Student: A phenylalanine sits on a loop in the binding site of our target, a DUF4468 domain-containing protein from Imperialibacter. Facing it is a 76-residue minibinder.

The target is: MKNRALLFCIFSLGSQVSWSQNAEKLNEKIEDWYFGTIVMTSGDVIECDFAYNPLTIEGLLQFSYEGVNYTAGPSKISSFGFFDEERGTYRKFQSFPVYSEVTEMTNEIFMEILHETQFISLVGRKTTGLKPGYGFNANAVITQKNVIKGYERYFIDMATARLHEMTKKEFFKLTSDKKPEIKSFMKEEHVQLNESADFIKLMEYYASLK

The starting binder is: SNELRVYVLVPAKTLDERDAKLAHLVDVSGESIFIRDPYRSPDGTIQVLVKLVVESQDTVDAIRAAGFDVKHVRKL

A model of the two together, with the target as the first chain:
Amino acid sequence: MKNRALLFCIFSLGSQVSWSQNAEKLNEKIEDWYFGTIVMTSGDVIECDFAYNPLTIEGLLQFSYEGVNYTAGPSKISSFGFFDEERGTYRKFQSFPVYSEVTEMTNEIFMEILHETQFISLVGRKTTGLKPGYGFNANAVITQKNVIKGYERYFIDMATARLHEMTKKEFFKLTSDKKPEIKSFMKEEHVQLNESADFIKLMEYYASLK
Amino acid sequence: SNELRVYVLVPAKTLDERDAKLAHLVDVSGESIFIRDPYRSPDGTIQVLVKLVVESQDTVDAIRAAGFDVKHVRKL
Repeated sequence: MKNRALLFCIFSLGSQVSWSQNAEKLNEKIEDWYFGTIVMTSGDVIECDFAYNPLTIEGLLQFSYEGVNYTAGPSKISSFGFFDEERGTYRKFQSFPVYSEVTEMTNEIFMEILHETQFISLVGRKTTGLKPGYGFNANAVITQKNVIKGYERYFIDMATARLHEMTKKEFFKLTSDKKPEIKSFMKEEHVQLNESADFIKLMEYYASLK
Repeated sequence: SNELRVYVLVPAKTLDERDAKLAHLVDVSGESIFIRDPYRSPDGTIQVLVKLVVESQDTVDAIRAAGFDVKHVRKL
């Protein structure tokens, strides 16, 4: 199945050989290889080993097929997922069109699906930053001491495909048509919006009101 | 507040070049930087949008003088 699906993908997507051949191979140290499923934008399904590292070019997926490493991004891959044995949960990532007011461009970005409803989805992504420190030198060499690793969570407005930071303010903006009901539910259920689970509970309630 | 939110677009041909430019941006600004909205342009160039907060316009000017493409500056 896996080999026939990939071969079909190659033949059916003549230009998709280009995703394997035109992409620069990345010789990145990758500590987080997983076995799972990749869904191509063609609809083809590939079962393989893969790695996702946002430092490589923000959501390029590296995967192995027949002993060759490939790199593809959210324009070629619709979604991917795997069972995370450390968490005991299945994790799914999906390509989303995200508009940037700064660049005035829409780019497809992989986001982890944390919770879905018809109206609002909660998604997240690993983030990376760099801080000043003794690890820098005149040749601008980065060390692990300078890397800031984080995880950012967002609401997706499913009607507009826009991202909103996961904050109280943004949530109430997104649910403003049912604000009295949301506020009443928060009081009755003692929801204080301190963590993702609080927002998920309200997202489900909001969907039930629609 | 006199703080300014700055977005810098950083093109690179390779990951090594990207990392060197990002480290240089940290050195010039003296500030932590955060990667936002990365993408690969049609010609294969890595484009990294970087956010940082600086304390004055002088720092923005230094960033530009170092050759960085400052896309957006907003007073906080």

Tutor: That is target F136. Every structure and binding verdict here comes from computational prediction, with nothing measured. Each round alters the best design so far, the parent sequence.

Student: Tell me whether L15F affects binding.

Tutor: It doesn't appear to in the prediction, so the parent sequence stays. Binder L15, in the first helix, rests against target I57. Phenylalanine keeps that contact and reaches target N22, to no evident benefit.

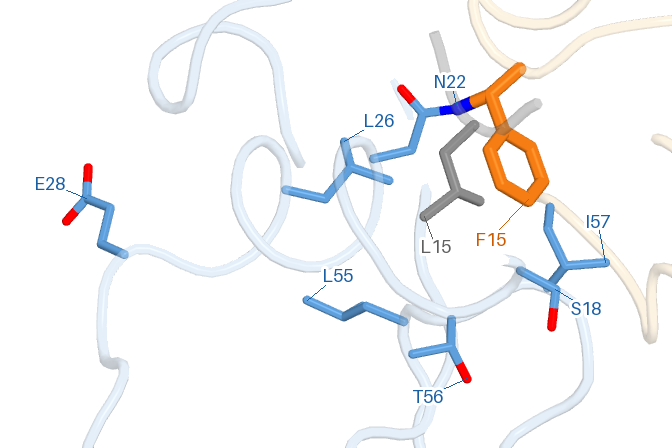
L15F near target N22 and I57, with the old side chain gray, the new one orange and target residues blue. Each close-up shows one of several predicted models, with close polar atoms joined by dashes; the discussion ignores those that don't recur across predictions.

Student: Will the target be bound less tightly after R18K+A20L+R40Q+I46L?

Tutor: Yes, far less tightly, by prediction. Binder I46 lies against target I57, which binder R18 and R40 graze, while binder A20 brushes target A140. The variant cannot be placed reliably, and no single substitution can be blamed.

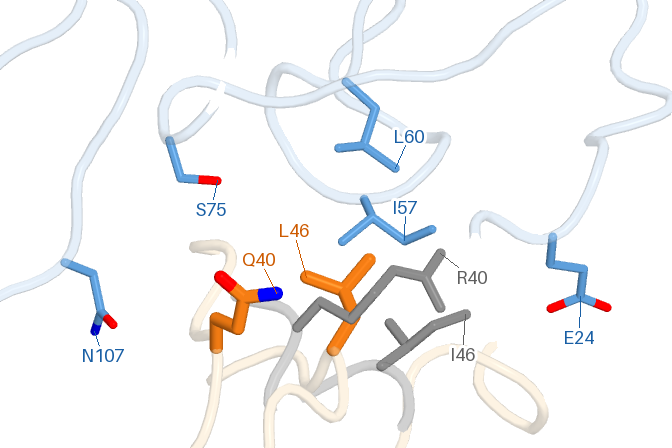
R40Q and I46L overlaid on the parent's pose, near target E24, I57 and L60.

Student: Would A23G strengthen the binder's grip?

Tutor: No, predicted binding stays roughly where it was, and alanine remains. This helix position loses target A140 and only skims F136. Binder D37 gains contact with target I109, which may compensate.

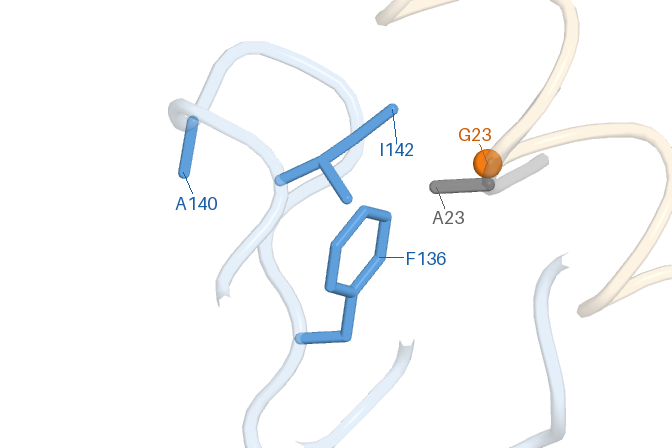
A23G beside target F136, A140 and I142.

Student: The I33K+F34V variant and the parent sequence bind about equally. True or false?

Tutor: False; it is predicted to bind far worse, with no dependable placement. In the binder's second strand, I33 pairs its backbone with target L130 and leans on it, while F34 meets target I148. Adding charge and shrinking a ring plausibly spoils this nonpolar fit.

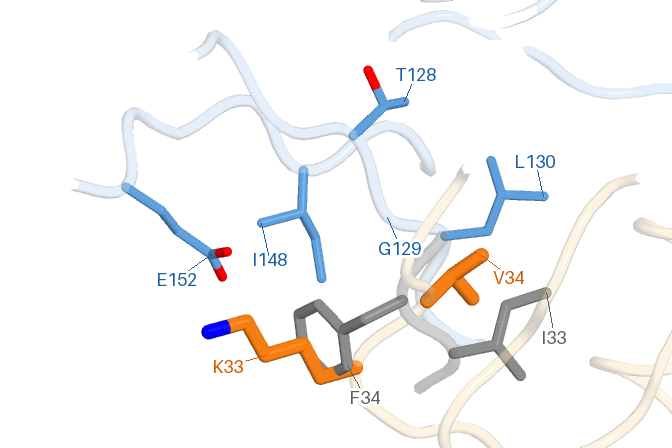
I33K+F34V overlaid on the parent's pose, near target L130 and I148.

Student: Is binding impaired by D19G+Y39W?

Tutor: Yes, severely, in the model. Binder D19 touches target I142, and binder Y39 covers target M105 and N107. The new contacts are uncertain. Glycine might loosen the helix, but this round cannot separate the substitutions.

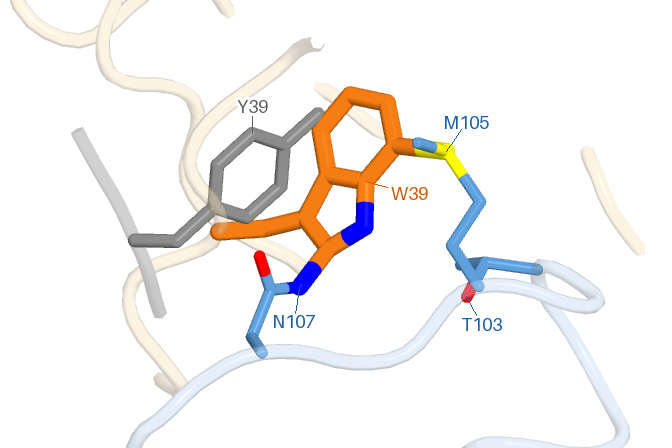
Y39W near target T103, M105 and N107.

Student: Would I33W+I46V bind less well than the parent sequence?

Tutor: Yes, it is expected to bind far less well, and finds no convincing position. The isoleucines sit against target L130 and I57, respectively. Tryptophan may be too bulky, valine too short, or both.

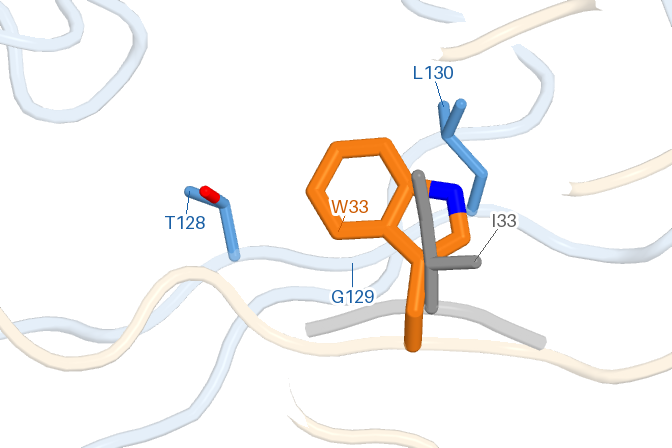
I33W beside target T128, G129 and L130.

Student: Does T14K affect binding?

Tutor: It seems to: predicted binding weakens greatly, leaving no trustworthy arrangement. Binder T14 is a loop residue with no lasting hold on the target, so contacts don't explain this.

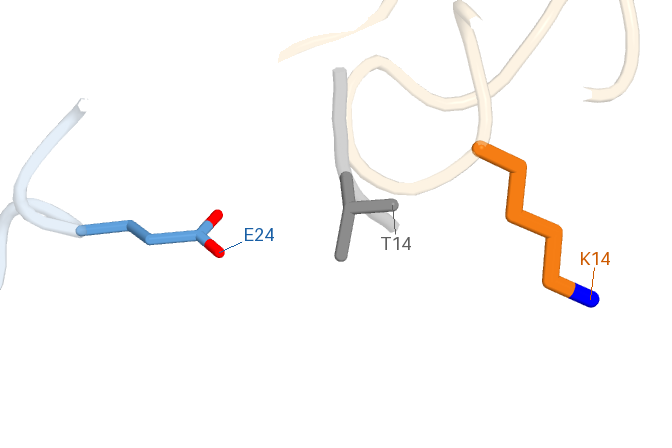
T14K overlaid on the parent's pose, near target E24.

Student: Will the target be held less tightly after P38Q?

Tutor: No, more tightly, by prediction, and P38Q joins the parent sequence. This second-strand position shifts from target E58 to I57. Binder R36 gains a backbone hydrogen bond to target R125, although binder Y39 loses target N107. Removing proline's constraint may let the strand settle better.

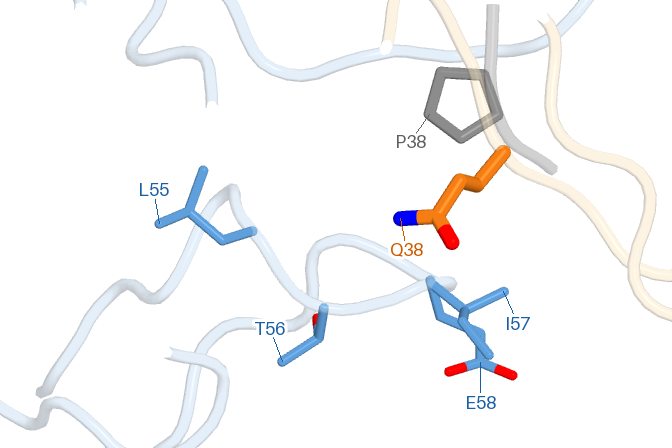
P38Q beside target T56, I57 and E58.

Student: Would R5L strengthen the grip?

Tutor: No, modelled binding hardly moves, so arginine stays. The first strand loses its salt bridge to target E165, and binder L15 leaves target I57. A new bridge from binder R74 to target E170 may offset that.

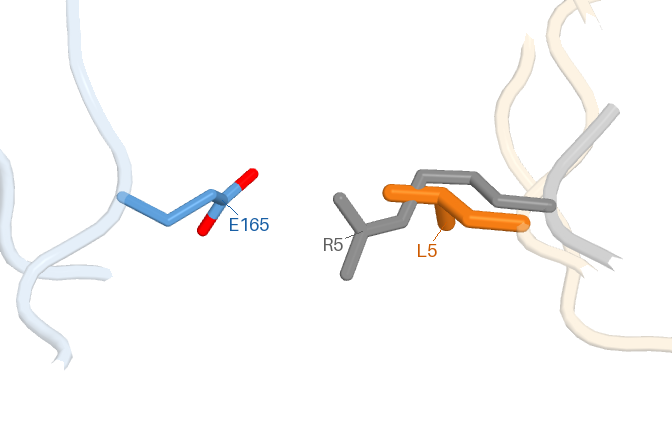
R5L near target E165.

Student: S32R+F34W binds about as well as the parent sequence. True or false?

Tutor: False; it is predicted to bind better, and both substitutions are kept. Binder loop position 32 retains target K131 and adds I148. Where binder F34 meets only target I148, tryptophan also spans T128, K149 and G150. Broader coverage of the target's strands probably helps, though neither substitution is tested alone.

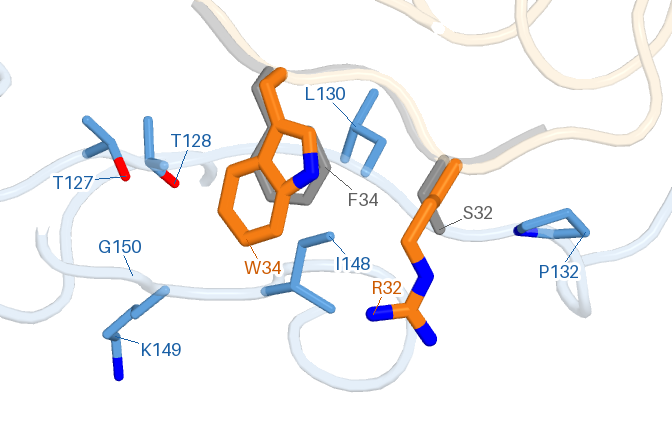
S32R+F34W near target T128, I148, K149 and G150.

Student: Is binding impaired by R36D+H72A?

Tutor: Not at all; predicted binding is enhanced, and both carry forward. Binder R36 puts positive charge beside target R125. Aspartate makes a salt bridge there and keeps the backbone hydrogen bond, though it sits near the negative target E152. Binder A72, in the fourth strand, settles against target V102, which histidine only grazes, and binder W34 adds target T127. Either substitution could be responsible.

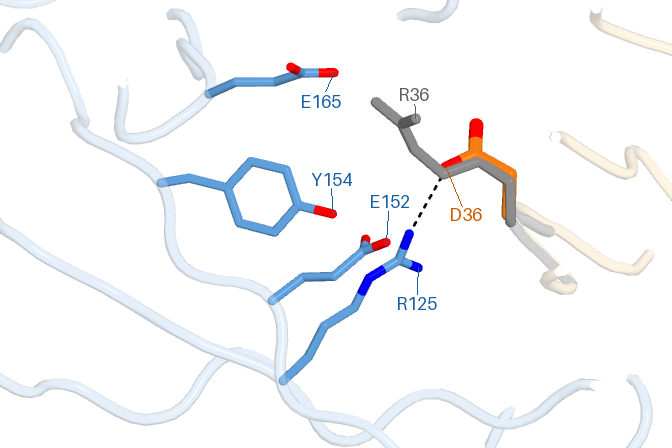
R36D near target R125 and E152.

Student: Would A20R+V26L bind less well than the parent sequence?

Tutor: No, about as well in the model, and it isn't adopted. On the binder's helix, R20 loses a faint touch with target A140, while L26 adds target K131 to L130, P132 and F136. Binder D16 gains a salt bridge to target K25, but binder D19 leaves target I142. Gains and losses may cancel.

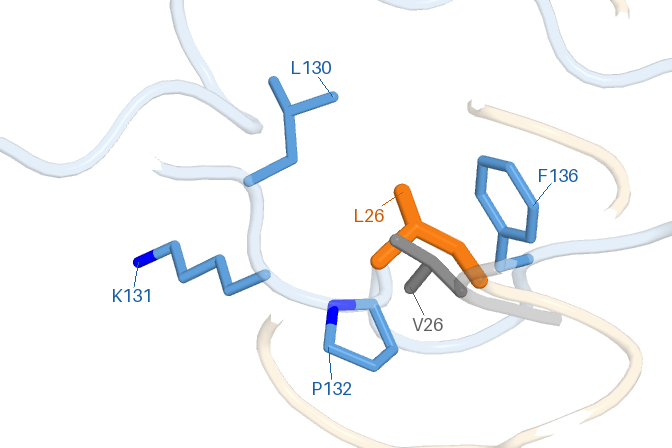
V26L beside target L130, K131, P132 and F136.

Student: Tell me whether W34Y+D36K affects binding.

Tutor: It seems to: computed binding weakens. Tyrosine keeps only target I148 from tryptophan's broad footprint. Lysine bridges to target E152 instead of R125, while binder K51 and R5 lose their bridges to target E152 and E165. The smaller ring and the rearranged charges are both plausible causes.

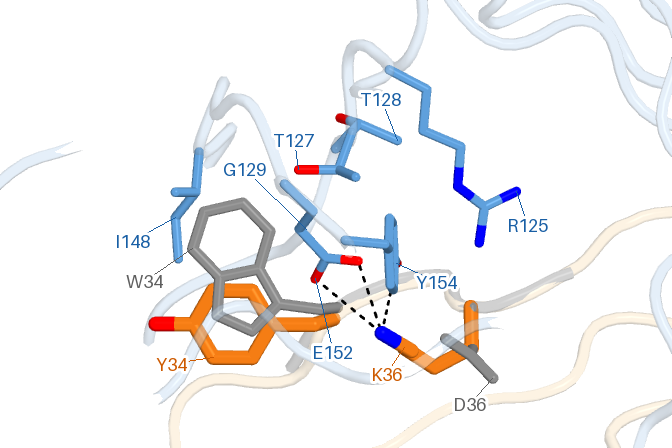
W34Y+D36K near target R125, T128, I148 and E152.

Student: Will the target be bound less tightly after D36P+Q38S?

Tutor: Yes, less tightly, the prediction says. Proline preserves the backbone hydrogen bond to target R125 but forfeits the salt bridge. Serine trades contact with target I57 for a backbone bond to E58. The lost side-chain interactions may outweigh the gains.

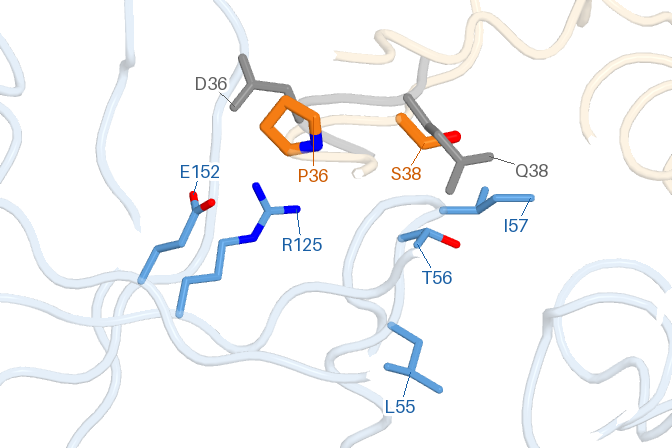
D36P+Q38S near target I57, R125 and E152.

Student: Would R32L+R74K tighten the grip?

Tutor: No, predicted binding stays about level, and the parent sequence stands. Leucine keeps target K131 and exchanges I148 for G129 and L130, while binder position 74 loses its salt bridge to target E101. Neither arginine seems essential.

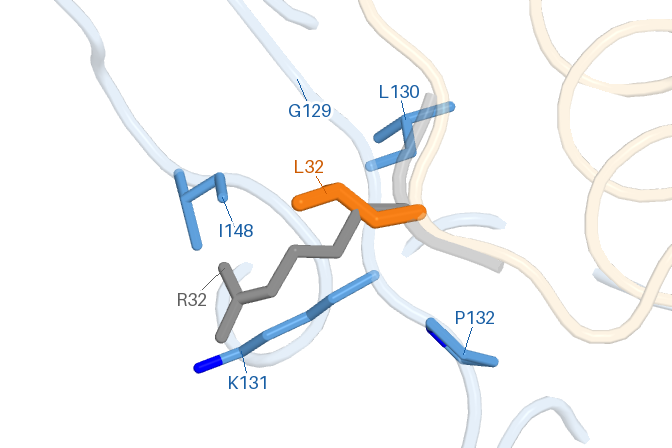
R32L near target G129, L130, K131 and I148.

Student: Y7V+R40Y and the parent sequence bind about equally. True or false?

Tutor: False; the variant is modelled as far worse, with no reliable docking position. Binder Y7 lies on target V102, and binder R40 on target I57. Valine may leave a gap, or the rigid tyrosine may fit poorly where arginine can bend.

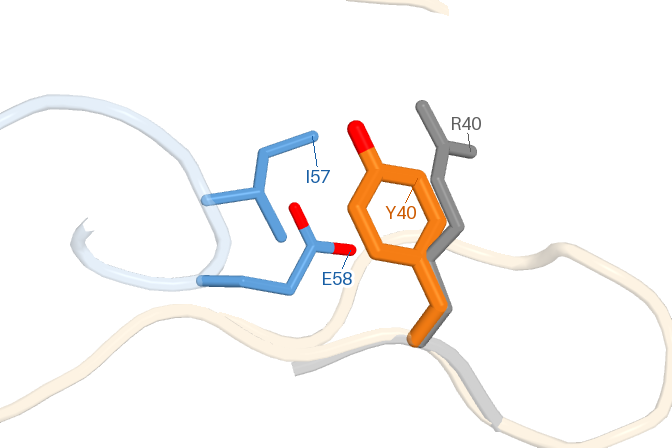
R40Y overlaid on the parent's pose, beside target I57 and E58.

Student: Is binding impaired by L22D+I35A?

Tutor: Yes, heavily, by prediction. Yet binder position 35 keeps its backbone bond to target T128, and position 22 still skims target L130, so contacts explain little. Binder R40 does lose target I57. Replacing two large nonpolar side chains might weaken the support between helix and strand.

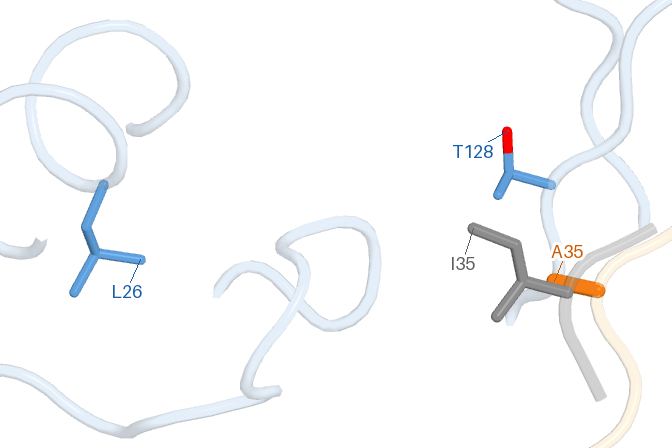
I35A near target L26 and T128.

Student: Would L15V+A23V+D37T+Y39W bind less well than the parent sequence?

Tutor: No, it is expected to bind better, and all four are kept. Binder V23 adds target I142 to F136 and A140, perhaps filling that nonpolar patch. Binder V15 keeps target A23 but leaves I57, binder T37 gives up a hydrogen bond to target N107, and binder W39 stays on target M105. None earns sole credit. Tolerance of W39 casts suspicion on D19G in the earlier pair, though the background differs.

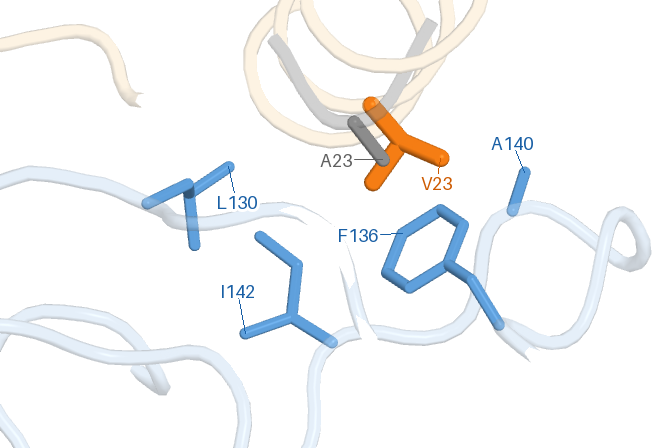
A23V beside target L130, F136, A140 and I142.

Student: Which design is best overall?

Tutor: That one, predicted to bind far better than the start, with a confidently modelled interface: SNELRVYVLVPAKTVDERDAKLVHLVDVSGERIWIDTQWRSPDGTIQVLVKLVVESQDTVDAIRAAGFDVKAVRKL

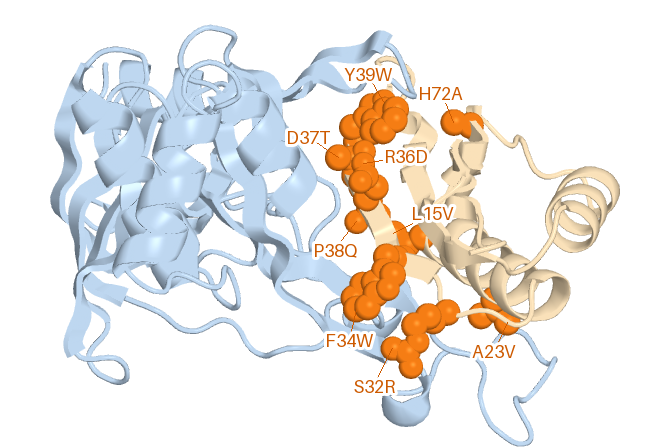
The final complex, with the target pale blue, the binder pale orange and side chains differing from the start as orange spheres.

Student: What does this target want from a binder?

Tutor: The predictions favor a strand whose I33 and I35 pair backbones with target L130 and T128. Along it, they prefer a broad aromatic at 34 over target I148, aspartate at 36 near target R125, and glutamine over proline at 38, the only gain isolated to one substitution.

Around that strand, they favor nonpolar binder residues at 23 and 26 against the target's surface from L130 to I142, with binder Y7 on target V102 and binder R40 and I46 on target I57.

They argue against lysine at binder position 14. From combined substitutions, and so less certainly, they also disfavor charge or great bulk at 33, smaller side chains at 34, glycine at 19, and stripping nonpolar bulk from 22 and 35.